# Minibinder side chains at the surface of a cyclophilin-like domain

The target was a cyclophilin-like domain-containing protein from Bacteroidota.

Target sequence: MKKTLFILITIVSCMNSLNAQNMKLKVTIGRKEFTSTLNDSDAAKELVKLFPMTVNMSEHNGNEKYYNLPKNMPGKAANPGSVQAGDLMIWSSSTLVLFYAGSRTSYSYIRLGEIDNPCGLQEAVGGGSVEVAFELAKQTE

Starting binder: LPSPEAVVEALEAAGMSDEEIEEYLLEVQDRIFESEELSEEERREAIDYLTSIKFAHRDKVMARNQ

This is the structural model for those sequences.
Amino acid sequence: MKKTLFILITIVSCMNSLNAQNMKLKVTIGRKEFTSTLNDSDAAKELVKLFPMTVNMSEHNGNEKYYNLPKNMPGKAANPGSVQAGDLMIWSSSTLVLFYAGSRTSYSYIRLGEIDNPCGLQEAVGGGSVEVAFELAKQTE
Amino acid sequence: LPSPEAVVEALEAAGMSDEEIEEYLLEVQDRIFESEELSEEERREAIDYLTSIKFAHRDKVMARNQ
């Protein structure tokens, strides 16, 4: 490989590393706005391609809202042992889950990230179906 | 359509283990996403129904282990 090409590949790799920050989201539920931080998983990268996304999330189990995505997400599910309010995950390959209360679990999820401050999240989502808007937040302010 | 609980009972009656049921439902999910014959609306409806079956099975397994 020519010296010039190798230098260019190295520079691009360094630039990509400097830009490999966790993605920030704005999550809007009614009048409430939350910020969220996604990890750098392949599932998180695929999910943000659907944004901006406003969806009606359904209730399950008294601690999670869910929405069936239009495709399977990549990645390997693992059992986290427990979930906490604010956790954002994929269940069963294509179900987006927003937890609003903690629980132990025996099930496996692909972790996407979390709501940064889940205070008020349970009140915002309420007991039934709820409309949730997801969008990328700006990284530079 | 049969209730999600009735579908789970039928799969159990066919002799499928919890793990076999989970694998089967994921195989059905793959076929739904891969189908060229379903409209976008039909796919969404099929996935919603399948998800209700997956939840019914998950809840039943969880109740059994308590």
């Amino acid at each position: 490989m020519k010296k010039t090409l190798f230098i260019l590949i190295t520079i691009v790799s360094c630039m990509n590393s400097l830009n490999a920050q966790n993605m920030k989201l704005k999550v809007t539920i009614g009048r409430k706005e939350f910020t969220s931080t996604l990890n750098d998983s392949d599932a998180a990268k695929e999910l943000v391609k659907l944004f901006p996304m406003t969806v009606n999330m359904s209730e399950h189990n008294g601690n999670e809202k869910y929405y069936n995505l239009p495709k399977n997400m990549p990645g390997k599910a693992a059992n986290p042992g427990s979930v906490q309010a604010g956790d954002l995950m994929i269940w069963s390959s294509s179900t987006l889950v927003l937890f609003y209360a903690g629980s132990r679990t025996s099930y496996s999820y692909i972790r996407l990230g979390e709501i940064d401050n889940p205070c008020g999240l349970q009140e915002a989502v309420g007991g039934g179906s709820v409309e949730v808007a997801f969008e990328l937040a700006k990284q530079t302010e | 359509l049969p209730s999600p609980e009735a579908v789970v009972e039928a799969l159990e009656a066919a002799g499928m283990s919890d793990e076999e049921i989970e694998e089967y439902l994921l195989e059905v999910q793959d076929r739904i996403f891969e189908s060229e014959e379903l409209s976008e609306e039909e796919r969404r409806e099929a996935i919603d129904y399948l998800t209700s079956i997956k939840f019914a099975h998950r809840d039943k397994v969880m109740a059994r282990n308590q």

All structures and binding outcomes here were computational predictions, and none was measured.

## Helix 2 and its partners on helix 3

The first swap was F33->D, on the binder's helix 2, where the phenylalanine rested against target P70, K71, N72 and S94. The modelled interaction got weaker. D33 made no lasting contact, and although a few contacts appeared elsewhere, binder Q29 and D30 lost their hydrogen bonds to target N72. A short, charged side chain probably could not cover this loop surface as the ring had.

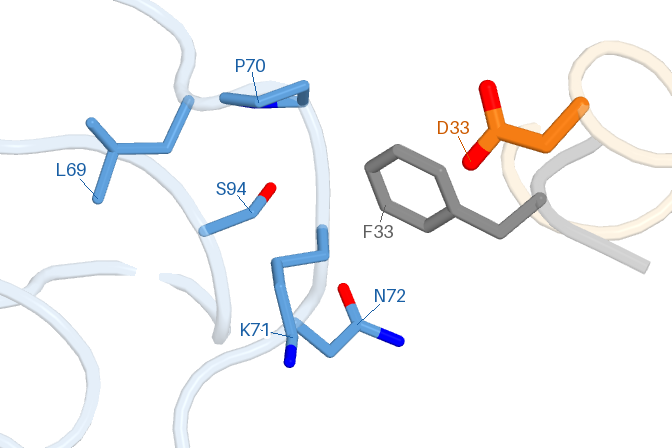
F33->D beside target P70, K71, N72 and S94, with the old side chain gray, the new one orange and target residues blue. Dashes in these pictures mark polar contacts in a single prediction; the text follows the consensus of the predictions, so the two can differ.

Returning to the starting sequence as parent, the next design combined F33->M at that loop with R58->E on helix 3. Binder R58 had formed a salt bridge with target E64, lain against W91 and Y107, and hydrogen-bonded to Y107 and Y109. This design was expected to be a much weaker binder. No reliable complex emerged. Charge repulsion from target E64 was plausible, but the swaps could not be separated.

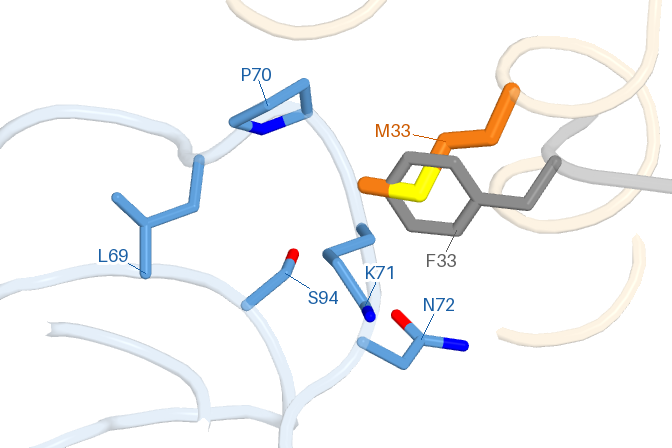
F33->M near target P70, K71, N72 and S94.

F33->Q came with F55->L, replacing both the loop-facing ring and a helix 3 ring that sat against target H60, Y66 and W91. The pair weakened the modelled interaction. L55 kept all three neighbours while Q33 only grazed the loop, which suggested, without isolating it, a cost at position 33.

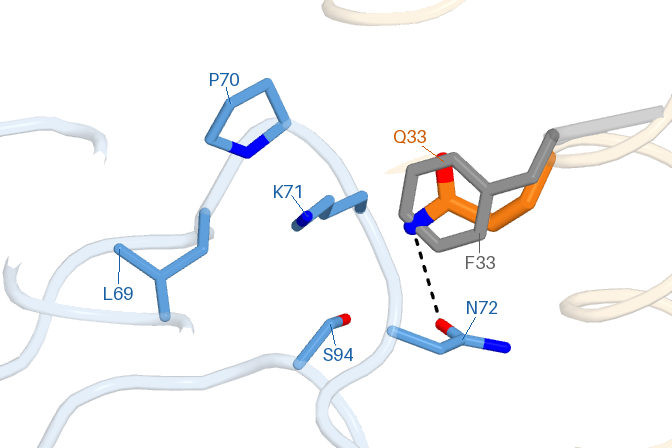
F33->Q beside target L69 through N72 and S94.

Another design paired L26->F with D59->Y. Binder L26 had just brushed target S92 and S93, and binder D59 had hydrogen-bonded to target H60. A much weaker binder was predicted. Without a dependable bound model, it was unclear which bulky ring was responsible.

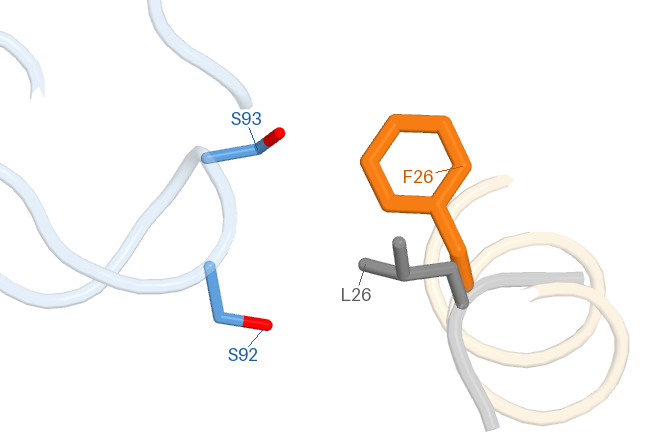
L26->F near target S92 and S93.

F33->Q was then tried alone, removing the ring from target P70, K71, N72 and S94. The modelled interaction got weaker. Glutamine again skimmed the loop, so this swap was costly by itself. A flexible amide was probably a poor substitute for a flat face against proline.

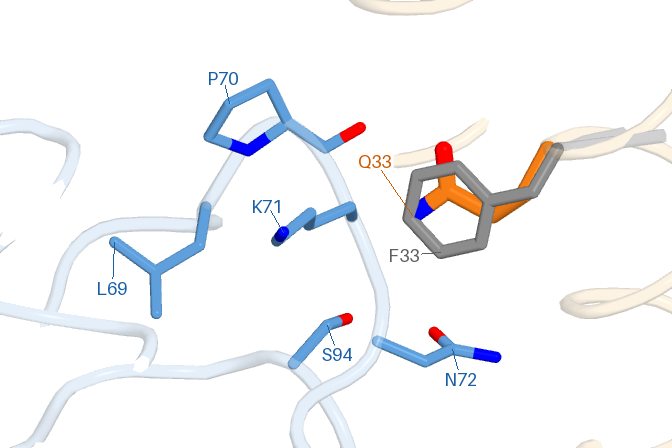
The single swap F33->Q at target P70, K71, N72 and S94.

L26->A trimmed the leucine that lay at the fringe of target S92 and S93. Predicted binding stayed about the same, and the parent was retained. Alanine had no consistent target contact, suggesting that the leucine had contributed little.

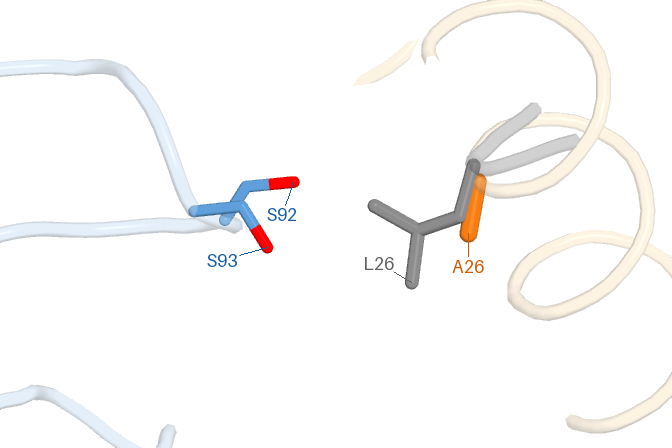
L26->A beside target S92 and S93.

## Helix 3 against the target's strands

D48->F replaced a binder aspartate that hydrogen-bonded to target N68. The result was expected to be a weaker binder. F48 made only glancing contact with target S58, Y66 and N68, so the large hydrophobic ring seemed to find nowhere to settle.

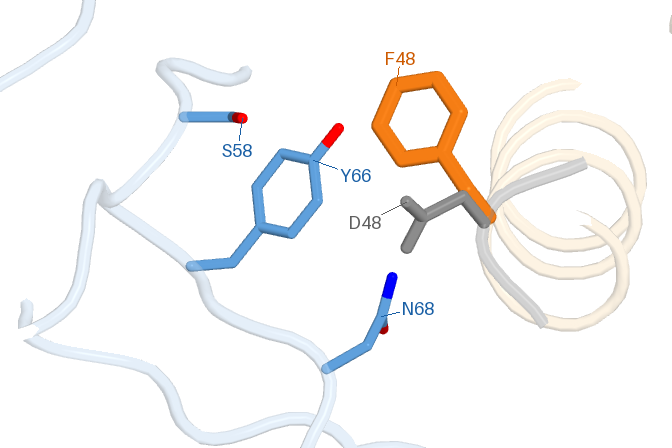
D48->F near target S58, Y66 and N68.

K54->R kept the positive charge of a binder lysine that lay against target W91 and S92 and hydrogen-bonded to the serine. The modelled interaction got far weaker. No trustworthy pose was available to explain why, though the site may have depended on lysine's particular shape and reach as well as its charge.

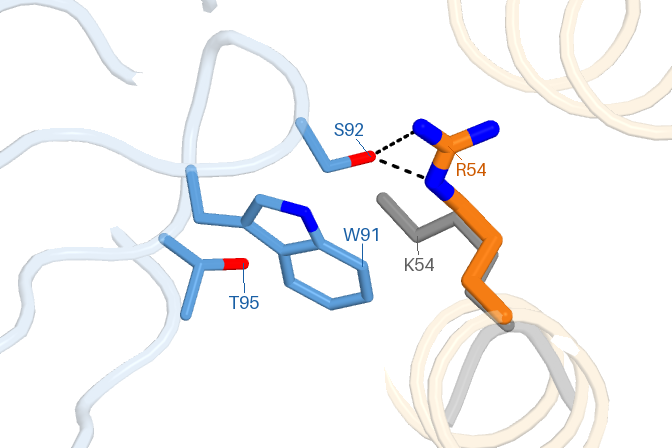
K54->R near target W91, S92 and T95.

F55->Y added a hydroxyl to the binder ring nestled among target H60, Y66 and W91. This design was expected to be a much stronger binder, and it became the parent. Y55 kept those contacts and gained a hydrogen bond to target E64. The likely advantage was that the ring still suited its aromatic surroundings while its new tip reached a carboxylate.

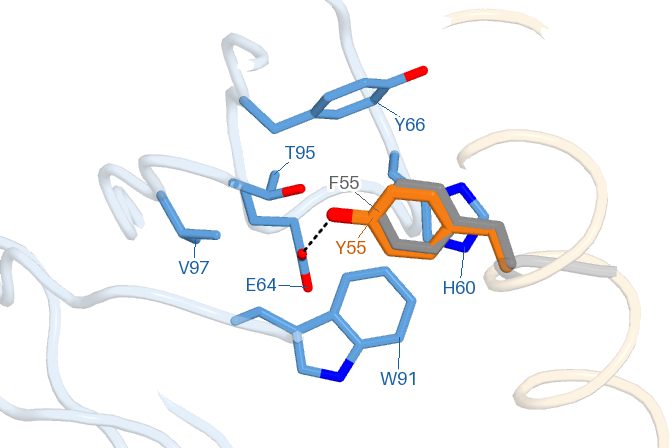
F55->Y among target H60, E64, Y66 and W91.

## Around target S92, N68 and Y107

On the Y55 parent, Q29->D was combined with K54->S. Binder Q29 had hydrogen-bonded to target N72, S94 and the S92 backbone, while K54 had contacted target W91 and S92. Together they made the modelled interaction much weaker. D29 hardly reached its partners, and S54 kept only W91. Both replacements were probably too short to hold target S92, and new contacts from binder E22 and L26 did not compensate.

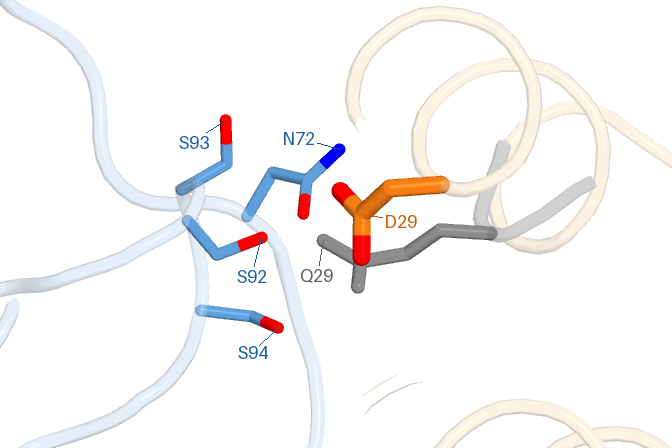
Q29->D beside target N72, S92, S93 and S94.

D48->S and M62->F changed two well-separated spots on helix 3, where the aspartate had hydrogen-bonded to target N68 and the methionine had leaned on target Y107. A stronger binder was expected, and both swaps joined Y55 in the parent. S48 and F62 touched those respective partners only lightly. The contacts did not explain the gain, and neither swap could be credited alone.

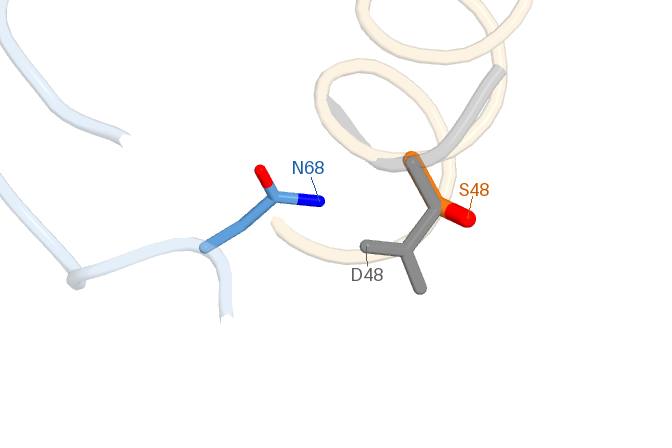
D48->S next to target N68.

Q29->V removed the binder amide linking target N72, S94 and the S92 backbone. The modelled interaction became far weaker. Valine merely brushed N72 and S94, although binder L26 now rested on target S92. This single swap pointed to the value of glutamine's reach and its ability to both donate and accept hydrogen bonds.

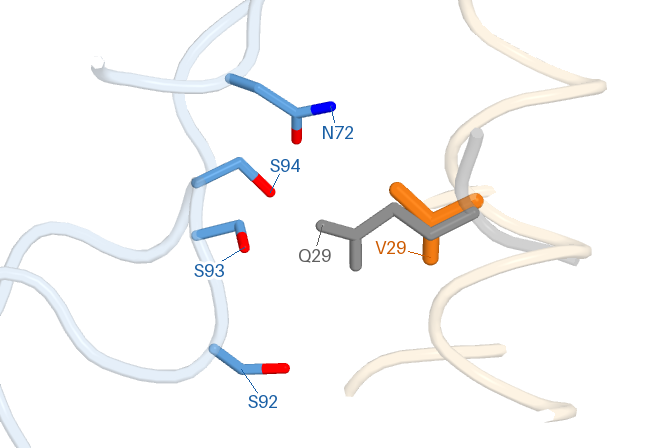
Q29->V near target N72, S92 and S94.

T51->Y came with K54->L. Binder T51 had sat against target N68 and hydrogen-bonded to it, and K54 had done the same with target S92 while touching W91. The design was expected to be a far weaker binder. Its placement on the target was uncertain; crowding by tyrosine and loss of the lysine's amine were both possible causes.

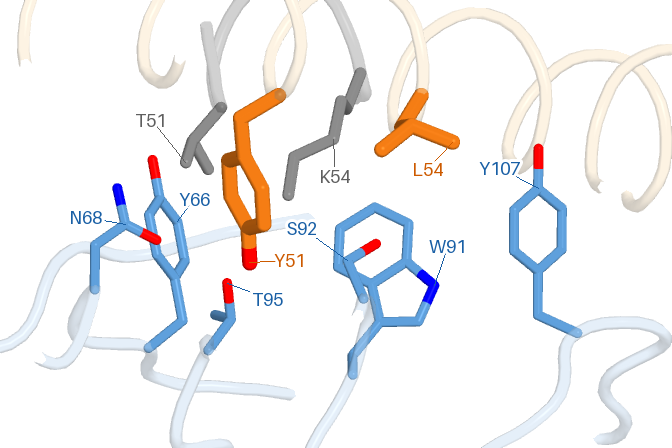
T51->Y and K54->L near target Y66, N68, W91 and S92.

## The target's loops, from P70 to Y109

F33->Q returned alongside F62->H, exchanging the ring on target P70, K71, N72 and S94 and the ring grazing target Y107. The modelled interaction weakened greatly. Q33 again made only faint contact, while H62 settled against Y107. The glutamine had been costly before, but histidine's share remained unknown.

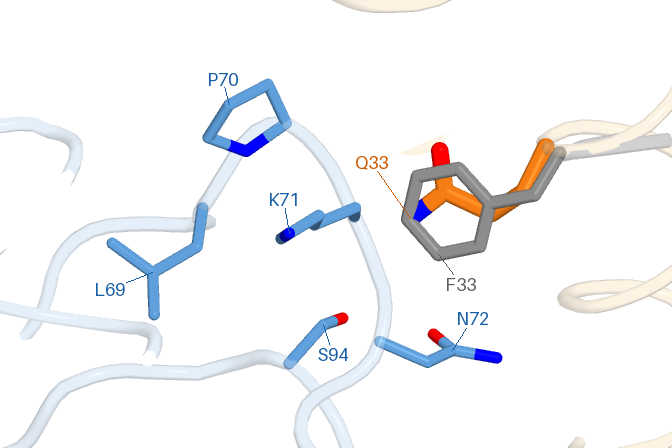
F33->Q facing target P70, K71, N72 and S94.

Q29->Y and K54->E altered both binder residues that hydrogen-bonded to target S92, one also reaching N72 and S94 and the other W91. This combination was expected to be a much weaker binder. It gave no credible docked structure. Disrupted hydrogen bonding around S92 was a reasonable guess, without singling out either swap.

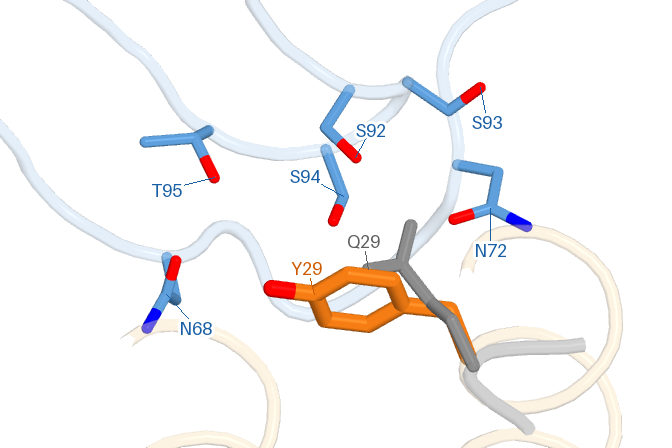
Q29->Y near target N72, S92 and S94.

F62->E put an acid in place of the binder ring that lightly touched target Y107. The modelled interaction got weaker. Yet E62 lay against Y107, binder R58 regained a backbone hydrogen bond to it, and binder L26 met target S92. These added contacts did not account for the loss, though they showed that more contact need not mean better predicted binding.

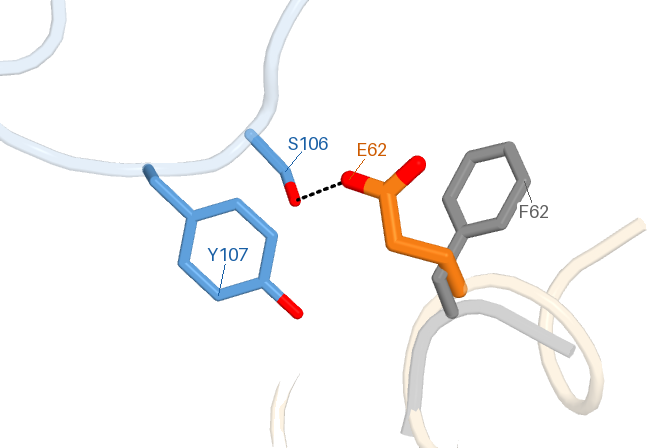
F62->E beside target S106 and Y107.

F33->Y was paired with R58->Y. Binder F33 had covered target P70, K71, N72 and S94, while R58 had engaged target E64, W91, Y107 and Y109. A far weaker binder was expected. Y33 kept the loop contacts and added hydrogen bonds to target S94 and the L69 backbone. Y58 stayed against W91 and Y107, with a backbone hydrogen bond to the latter, but lost the E64 salt bridge and the Y109 hydrogen bond. Losing arginine was the likelier cause, although neither swap was tested alone.

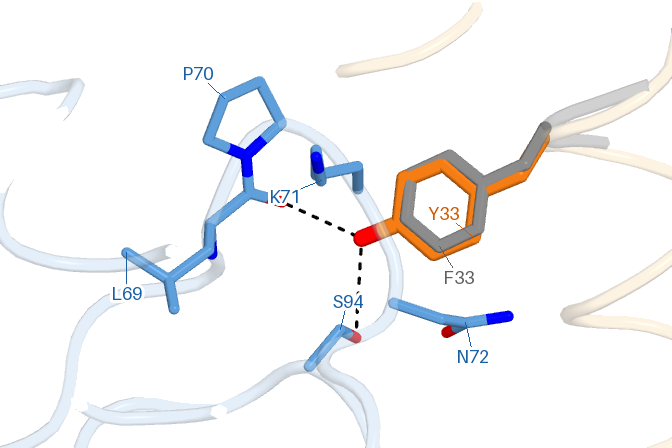
F33->Y beside target L69, P70, K71, N72 and S94.

## The whole interface

The best design carried D48->S, F55->Y and M62->F. It had a confidently modelled interface and was expected to be a much stronger binder than the starting sequence.

Best binder: LPSPEAVVEALEAAGMSDEEIEEYLLEVQDRIFESEELSEEERREAISYLTSIKYAHRDKVFARNQ

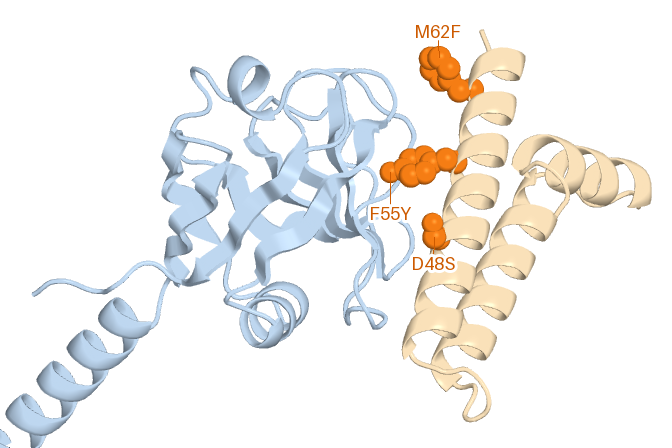
The final complex, with the target pale blue, the binder pale orange and side chains that differ from the start as orange spheres.

On the binder's helix 2, the predictions favored glutamine at 29, to hydrogen-bond with target N72, S92 and S94, and phenylalanine at 33, to cover the loop around target P70. On helix 3, they favored lysine at 54 against target W91 and S92, and above all tyrosine at 55, among target H60, Y66 and W91 with its hydroxyl on E64. Arginine at 58 also appeared important for engaging target E64, though it was only changed in pairs.

Binder D30 on target N72, I47 and T51 on N68, and D59 on H60 completed the interface, with their individual importance untested. Binder position 26 tolerated alanine, and S48 with F62 was favored as a pair. The predictions argued against valine at 29, aspartate or glutamine at 33, phenylalanine at 48, glutamate at 62, and even the seemingly conservative arginine at 54.